# Swapping side chains on a nanobody against a thioredoxin domain

The target was a thioredoxin domain-containing protein from Ustilaginales, the smut fungi. Its site combined helical surface, a stretch of strand and the adjoining loops.

Target sequence: MTLTSSTSIPSASLTGSTPQYLIFFSSGNPPWCPDCVDAQPAINHVFGSSTADAHTVLVDRPDWKSPDNIFRTQFSITCIPTITKMINGKEVARIEDAECKTIDSVTKFIQ

Starting nanobody: QVQLQESGGGLVQAGGSLRLSCAASGNISNILLMGWYRQAPGKEREFVAAITSERDTNYADSVKGRFTISRDNAKNTVYLQMNSLKPEDTAVYYCASGFAPYWGQGTQVTVSS

In silico complex, binder last:
């Protein structure tokens, strides 16, 4: 399992030619965002049983409430959870919110 | 809204050099990930090079050793130095930030044999 987490983005890994997944997710235990609570089982199941390289970017509630935070301004993250697929320094796809809540959707996204 | 402006393209003979620039508007500290991509007529857009705000880089195999991506953090500008150019490098070159959904108009590079 290669699912790691932190409050920062591991930018060096995002330039590679193999898919890298960023999971923008609320911090806390339980997560402060109810949508993240709902999505956690599907995300954990799929990424926990996968060889996909993934990193969870933990977003604290105060940071999320700031309209100028880097996740909103540079990454166009408008809701959490959001999962982005990165190849060669570029986001090539994403799924958001409801799509993150089912095993089928998350499995299809990382295939 | 971040706007990207490519410049530096042109016509050059095989073996020559060009330097492309990509200037980003907006907050300079917010540009984590930038890259160059190219599209030849009738082909899909392909990756050329990428650089992070911490200057980690990656290159397509076809350009390694000939092209160098660099970044001027003070100017929030990314450069692509293209040396030993070949006719197969002929394409429209685009710069893009890693998460931006839009592409600019690009800059044409034409390498004559």
């Amino acid at each position: 399992m290669t699912l790691t987490s932190s409050t920062s983005i591991p930018s060096a890994s995002l330039t590679g030619s193999t898919p890298q997944y960023l999971i923008f997710f609320s911090s806390g235990n339980p997560p402060w965002c109810p949508d993240c609570v709902d999505a956690q089982p599907a995300i954990n199941h799929v990424f926990g049983s996968s060889t996909a390289d993934a990193h969870t970017v933990l977003v604290d509630r105060p940071d999320w409430k700031s309209p100028d935070n880097i996740f909103r301004t540079q990454f166009s993250i408008t809701c959490i959870p959001t999962i982005t697929k990165m190849i060669n320094g570029k986001e090539v796809a994403r799924i958001e919110d409801a799509e993150c809540k089912t095993i089928d959707s998350v499995t299809k996204f990382i295939q | 809204q971040v706007q990207l402006q490519e410049s530096g393209g042109g016509l050059v003979q095989a073996g020559g050099s060009l330097r492309l620039s990509c200037a980003a508007s907006g907050n300079i500290s917010n540009i984590l990930l930038m890259g160059w991509y190219r599209q030849a007529p009738g082909k899909e857009r392909e990756f050329v090079a990428a650089i992070t705000s911490e200057r980690d880089t990656n290159y397509a195999d076809s350009v390694k050793g000939r092209f160098t991506i660099s970044r001027d953090n003070a100017k929030n500008t990314v450069y692509l130095q293209m040396n030993s150019l070949k006719p197969e490098d002929t394409a429209v070159y685009y710069c893009a930030s890693g998460f931006a959904p839009y592409w600019g108009q690009g800059t044409q590079v034409t390498v004559s044999s």

Numbering runs sequentially along each chain, without an antibody scheme. Every structure and outcome here was computed, and none was measured. At each step, a script made swaps in the baseline, the best nanobody so far.

## Step 1: Leu33 to Gln, Asn58 to Tyr, Ala100 to Tyr

In CDR1, Leu33 lay against the target's Leu14 and Gly89. Asn58 in CDR2 hydrogen-bonded to the backbone of target Thr15, and the backbone of Ala100 in CDR3 bonded to target Lys90.

Predicted affinity fell sharply, and the baseline stayed. No reliable pose emerged. Polar glutamine may have suited the Leu14 patch poorly, though either bulky tyrosine could also have interfered.

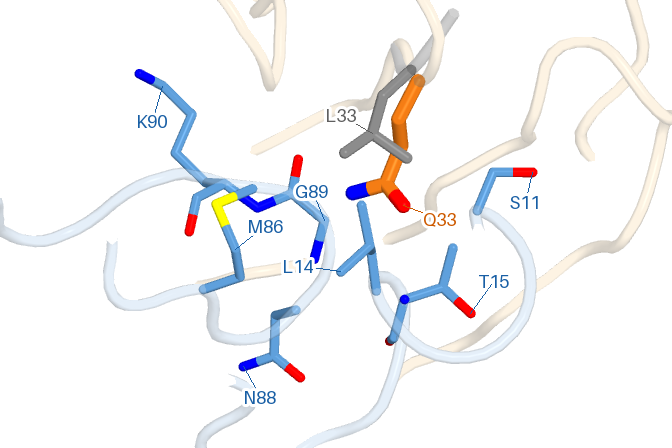
Leu33 to Gln, overlaid on the earlier pose, with the old side chain gray, the new one orange and target residues including Leu14 and Gly89 blue. Throughout, dashed lines are the polar contacts of just the one model drawn; the text follows the consensus of the predictions, so the two can differ.

## Step 2: Asn30 to Thr, Ile31 to Ser

Both CDR1 residues sat by the target's helical Gln74, with Asn30 bonding through its backbone and Ile31 only grazing it.

The pair was predicted to be very harmful and was dropped. The variant could not be placed with confidence, and the old contacts offer little explanation.

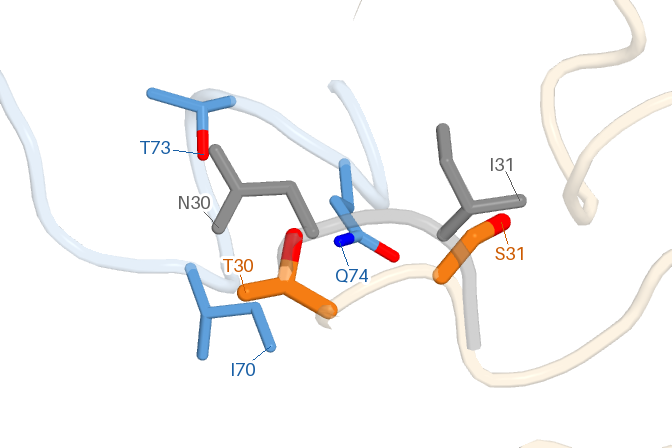
Asn30 to Thr and Ile31 to Ser on the earlier pose, near target Ile70, Thr73 and Gln74.

## Step 3: Asp56 to Glu, Phe99 to Leu

Asp56 in CDR2 touched the target's Ala12, while Phe99 in CDR3 rested on its Phe75, Thr84, Met86 and Glu91.

These swaps were computed to be strongly unfavorable and were discarded. The pose was uncertain. Both preserved chemical character, so side-chain length or shape may have mattered.

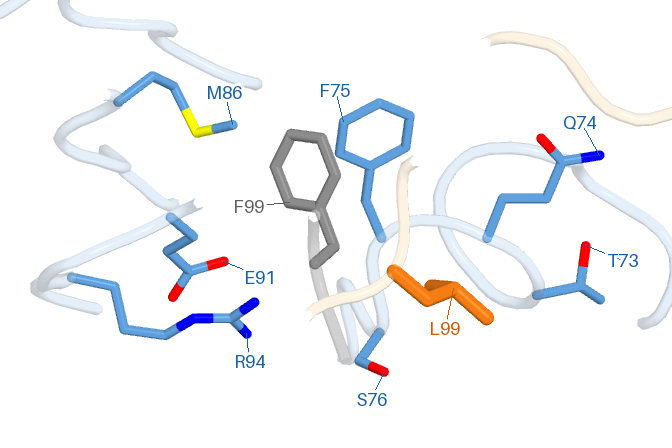
Phe99 to Leu beside target Phe75, Met86 and Glu91.

## Step 4: Ser29 to Asn, Ser97 to Gly

Ser29 in CDR1 had no consistent partner, and Ser97 in CDR3 just brushed the target's Lys90.

Predicted affinity fell steeply, leaving the baseline in place. With no dependable pose and so little contact to lose, the cause remained unclear.

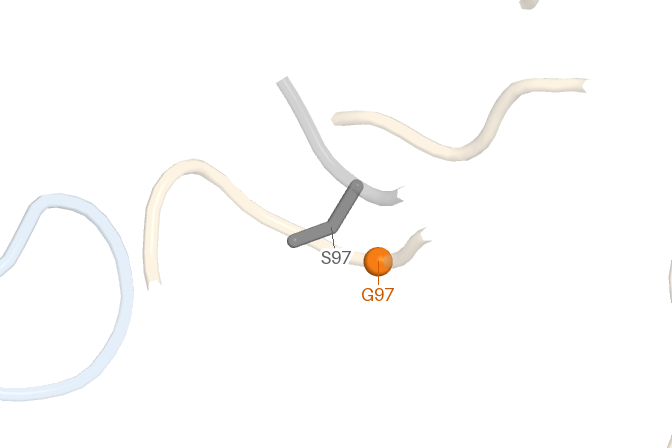
Ser97 to Gly, with no target residue close enough to draw.

## Step 5: Ser29 to Tyr, Ser97 to Pro

The same serines changed again, one without a steady contact and the other at the edge of target Lys90.

This pair was predicted to be harmful and was set aside. Its placement was unresolved. Proline restricts the backbone and might have distorted CDR3, but its effect was not isolated.

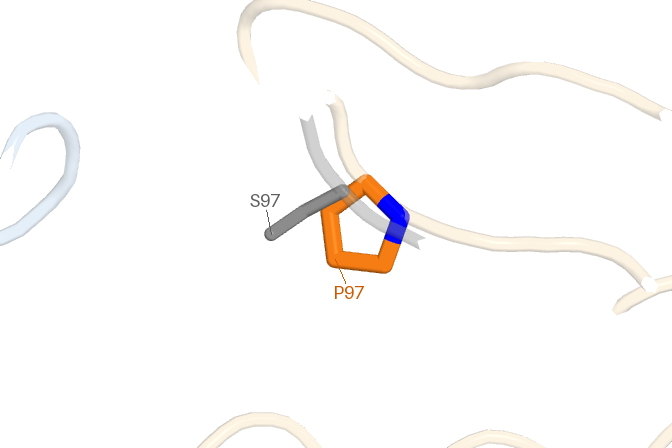
Ser97 to Pro, with no target residue within drawing range.

## Step 6: Asp56 to Val, Phe99 to Ser

These swaps removed a charge beside the target's Ala12 and an aromatic ring from the patch around its Phe75 and Met86.

Predicted affinity rose, and both swaps entered the baseline. The nanobody shifted: Ser99 made a backbone-to-backbone hydrogen bond with target Gln74 while still touching Phe75 and Glu91. Val56 met target Ser11, to which the binder's Thr52 and Glu54 now hydrogen-bonded.

Binder Leu32 traded target Ser11 for Ile70, although Tyr37 lost its bond to target Asn88 and Ala50 left target Thr15. The gain may have come from this overall reseating.

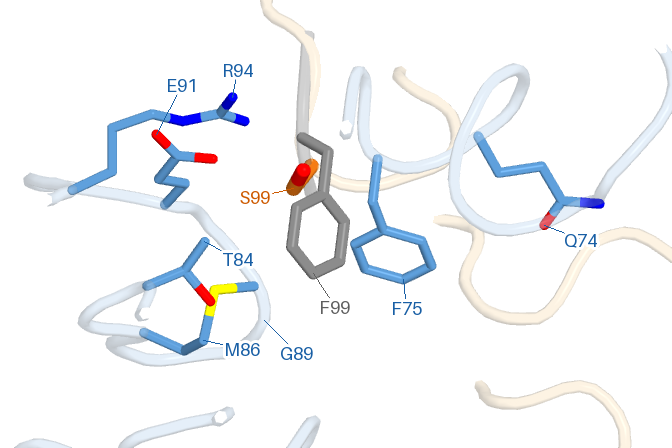
Phe99 to Ser among target Gln74, Phe75, Met86 and Glu91.

## Step 7: Thr52 to Ser, Ser99 to Asn

Thr52 in CDR2 both pressed against and hydrogen-bonded to the target's Ser11. Ser99 contacted its Gln74, Phe75 and Glu91.

The combination was computed to be unfavorable and was not kept. Ser52 retained the bond but lost the packing, while Asn99 added a bond to target Glu91. That extra bond may not have repaid the cost of displacing water.

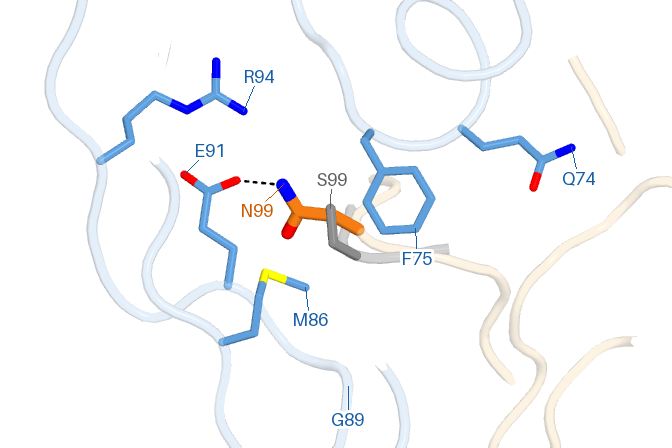
Ser99 to Asn near target Gln74, Phe75 and Glu91.

## Step 8: Ile31 to Leu, Leu32 to Ile, Thr52 to Leu

Leu32 nestled among the target's Ile9, Ile70 and Phe75, its backbone bonding to Gln74. Ile31 skimmed that glutamine, and Thr52 bonded to target Ser11.

Predicted affinity fell far below the baseline, which stood. No trustworthy pose resulted. Leu52 had no hydroxyl to offer, and isoleucine's earlier branching may have fitted the hydrophobic patch badly.

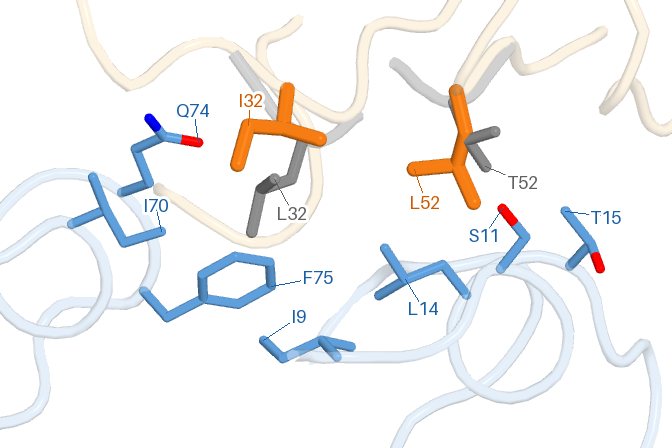
Leu32 to Ile and Thr52 to Leu on the earlier pose, with target Ile9, Ser11, Ile70 and Phe75.

## Step 9: Gly98 to Phe, Ala100 to Gly

In CDR3, Gly98 lightly touched the target's Gln74 and Gly89, and Ala100 grazed its Gln74 and Ser76.

The swaps were predicted to be highly harmful and were dropped. The binding geometry was uncertain, but the loop may have needed glycine's small size or backbone freedom at position 98.

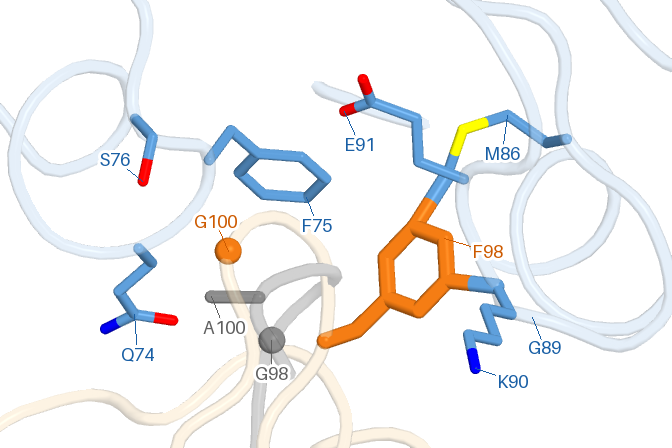
Gly98 to Phe and Ala100 to Gly near target Gln74, Ser76 and Gly89.

## Step 10: Ile31 to Val, Thr52 to Ser

Each swap trimmed a carbon, from Ile31 at the fringe of target Gln74 and from Thr52, which bonded to target Ser11.

The pair was computed to be favorable and joined the baseline. The pose shifted again. Val31 still only grazed Gln74, and Ser52 touched Ser11 without the hydrogen bond. Binder Leu33 gained the target's Ser11 and Phe75, Ala50 regained target Thr15, and Val56 left Ser11.

Smaller side chains perhaps let their neighbors settle closer. Ser52 also appeared in the losing step 7, so its partner swap evidently mattered.

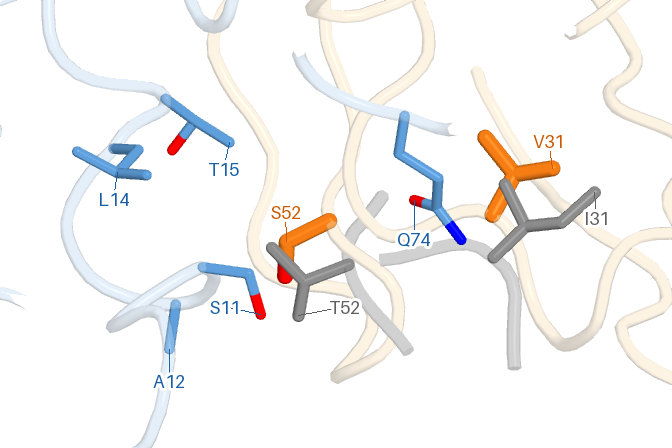
Thr52 to Ser and Ile31 to Val, with target Ser11, Thr15 and Gln74.

## Step 11: Asn30 to Ser, Leu33 to Ile, Ser97 to Gln

Leu33 now contacted the target's Ser11, Leu14, Phe75 and Gly89. The backbones of Asn30 and Ser97 bonded to target Gln74 and Lys90, respectively.

Predicted affinity fell heavily, and nothing was kept. Ser30 preserved its bond, but Ile33 lost Phe75. Binder positions 97 and 99 lost their backbone bonds to Lys90, although Ala100 gained one. Poorer hydrophobic fit and a disturbed CDR3 were both plausible causes.

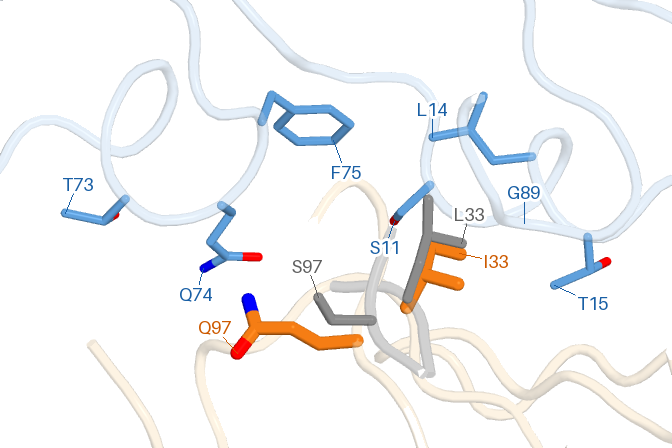
Leu33 to Ile and Ser97 to Gln near target Leu14, Gln74 and Phe75.

## Step 12: Ser52 to Asp, Ala100 to Gly

Ser52 sat against the target's Ser11, and Ala100 against its Glu91.

The result was computed to be very unfavorable, so the baseline held. No clear pose was found. Aspartate may have brought charge into a tight space, or glycine may have loosened CDR3.

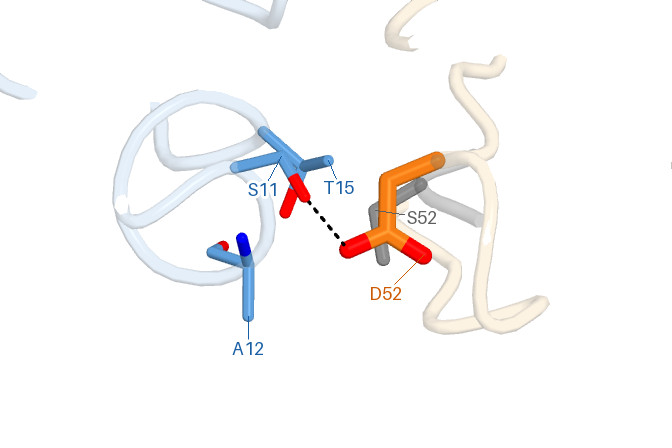
Ser52 to Asp beside target Ser11, Ala12 and Thr15.

## Step 13: Asn30 to Tyr, Val31 to Trp, Leu32 to Asn

This CDR1 stretch ran along the target's Gln74, with Leu32 reaching its Ile9, Ile70 and Phe75.

The trio was predicted to be severely harmful and was discarded. Tyr30 kept the backbone bond, and Trp31 found no stable partner. Asn32 touched only target Ser11, and binder Leu33 lost target Phe75. Abandoning the hydrophobic patch was probably costly.

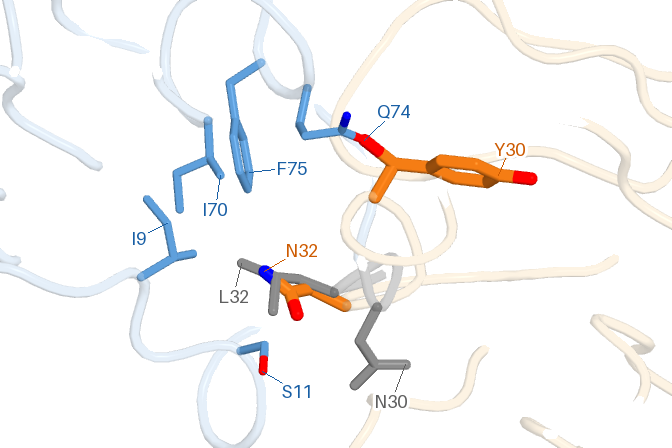
Leu32 to Asn and Asn30 to Tyr, with target Ile9, Ile70, Gln74 and Phe75.

## Step 14: Ile28 to Leu, Leu33 to Ser, Gly98 to His

Ile28 in CDR1 brushed the target's Thr73, Leu33 covered the surface around its Leu14 and Phe75, and Gly98 paired backbones with its Glu91.

Predicted affinity fell sharply, and the baseline remained. The complex could not be modelled reliably. As in steps 1 and 9, polarity at 33 or bulk at 98 may have been responsible.

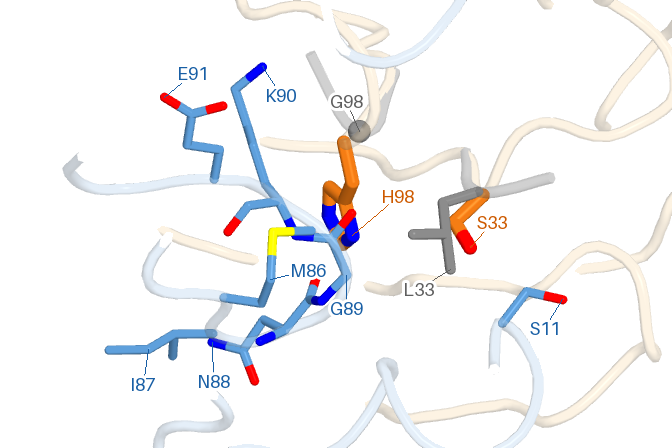
Leu33 to Ser and Gly98 to His on the earlier pose, near target Ser11, Gly89 and Glu91.

## Step 15: Val56 to Ile, Ala100 to Phe

Val56 leaned on the target's Ala12, and Ala100 on its Glu91.

The swaps were predicted to be harmless but brought no clear gain, so they were not carried forward. Both larger residues kept the same partners, suggesting that their extra bulk found little to grip.

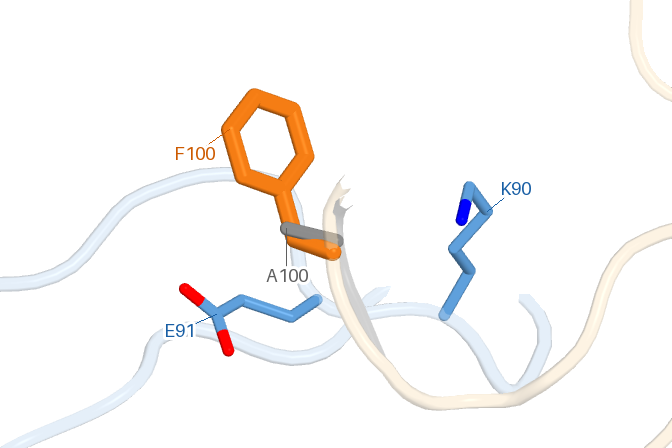
Ala100 to Phe beside target Lys90 and Glu91.

## Step 16: Ile28 to Val, Asn30 to Leu, Ser97 to Gly

Ile28 made glancing contact with target Thr73, while Asn30 and Ser97 bonded through their backbones to target Gln74 and Lys90.

Predicted affinity rose, and all three swaps were kept. Both backbone bonds survived, and Val28 settled against Gln74. The binder's unchanged Tyr102 now touched Thr73 and Gln74 and bonded to the Thr73 backbone.

Smaller residues at 28 and 97 may have made room for that tyrosine. Gly97 also featured in the losing step 4, so any benefit probably depended on context.

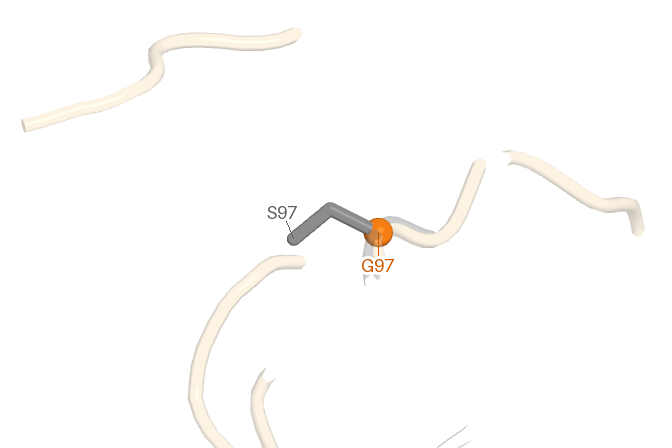
Ser97 to Gly, with no target residue near enough to appear.

## The resulting design

Step 16 gave the best design overall, with predicted affinity far above the start and a confidently modelled interface. It carried Val56 and Ser99 from step 6, Val31 and Ser52 from step 10, and Val28, Leu30 and Gly97 from step 16.

Final nanobody: QVQLQESGGGLVQAGGSLRLSCAASGNVSLVLLMGWYRQAPGKEREFVAAISSERVTNYADSVKGRFTISRDNAKNTVYLQMNSLKPEDTAVYYCAGGSAPYWGQGTQVTVSS

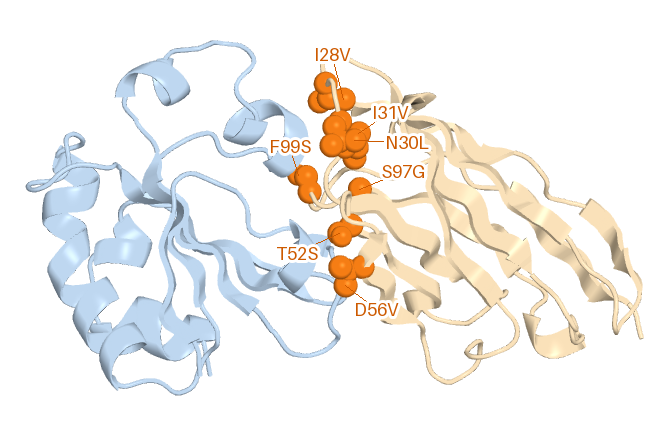
The whole final complex, with the target pale blue, the binder pale orange and side chains changed from the start as orange spheres.

## What this target wants

Swaps always came in groups, so single-position preferences are inferences.

The predictions favored leucines at binder positions 32 and 33, covering the target's Ile9, Leu14, Ile70 and Phe75. Position 30 held target Gln74 through its backbone, a bond that several side chains preserved.

In CDR3, they favored small residues, Gly97, Gly98 and Ser99, whose backbones bonded to target Lys90 and Glu91, with Tyr102 reaching target Thr73 and Gln74. Framework Tyr37, Phe47 and Trp103 supplied aromatic contacts around target Asn88 and Lys90.

In CDR2, they favored a small, uncharged residue at 52, valine or isoleucine at 56, and polar Glu54 and Asn58 bonding along the target's Ser11 to Thr15 stretch.

The changes to avoid, judging by these predictions, are polar residues or isoleucine at 32 and 33, bulk or negative charge at 52, rings at 98 and glycine at 100.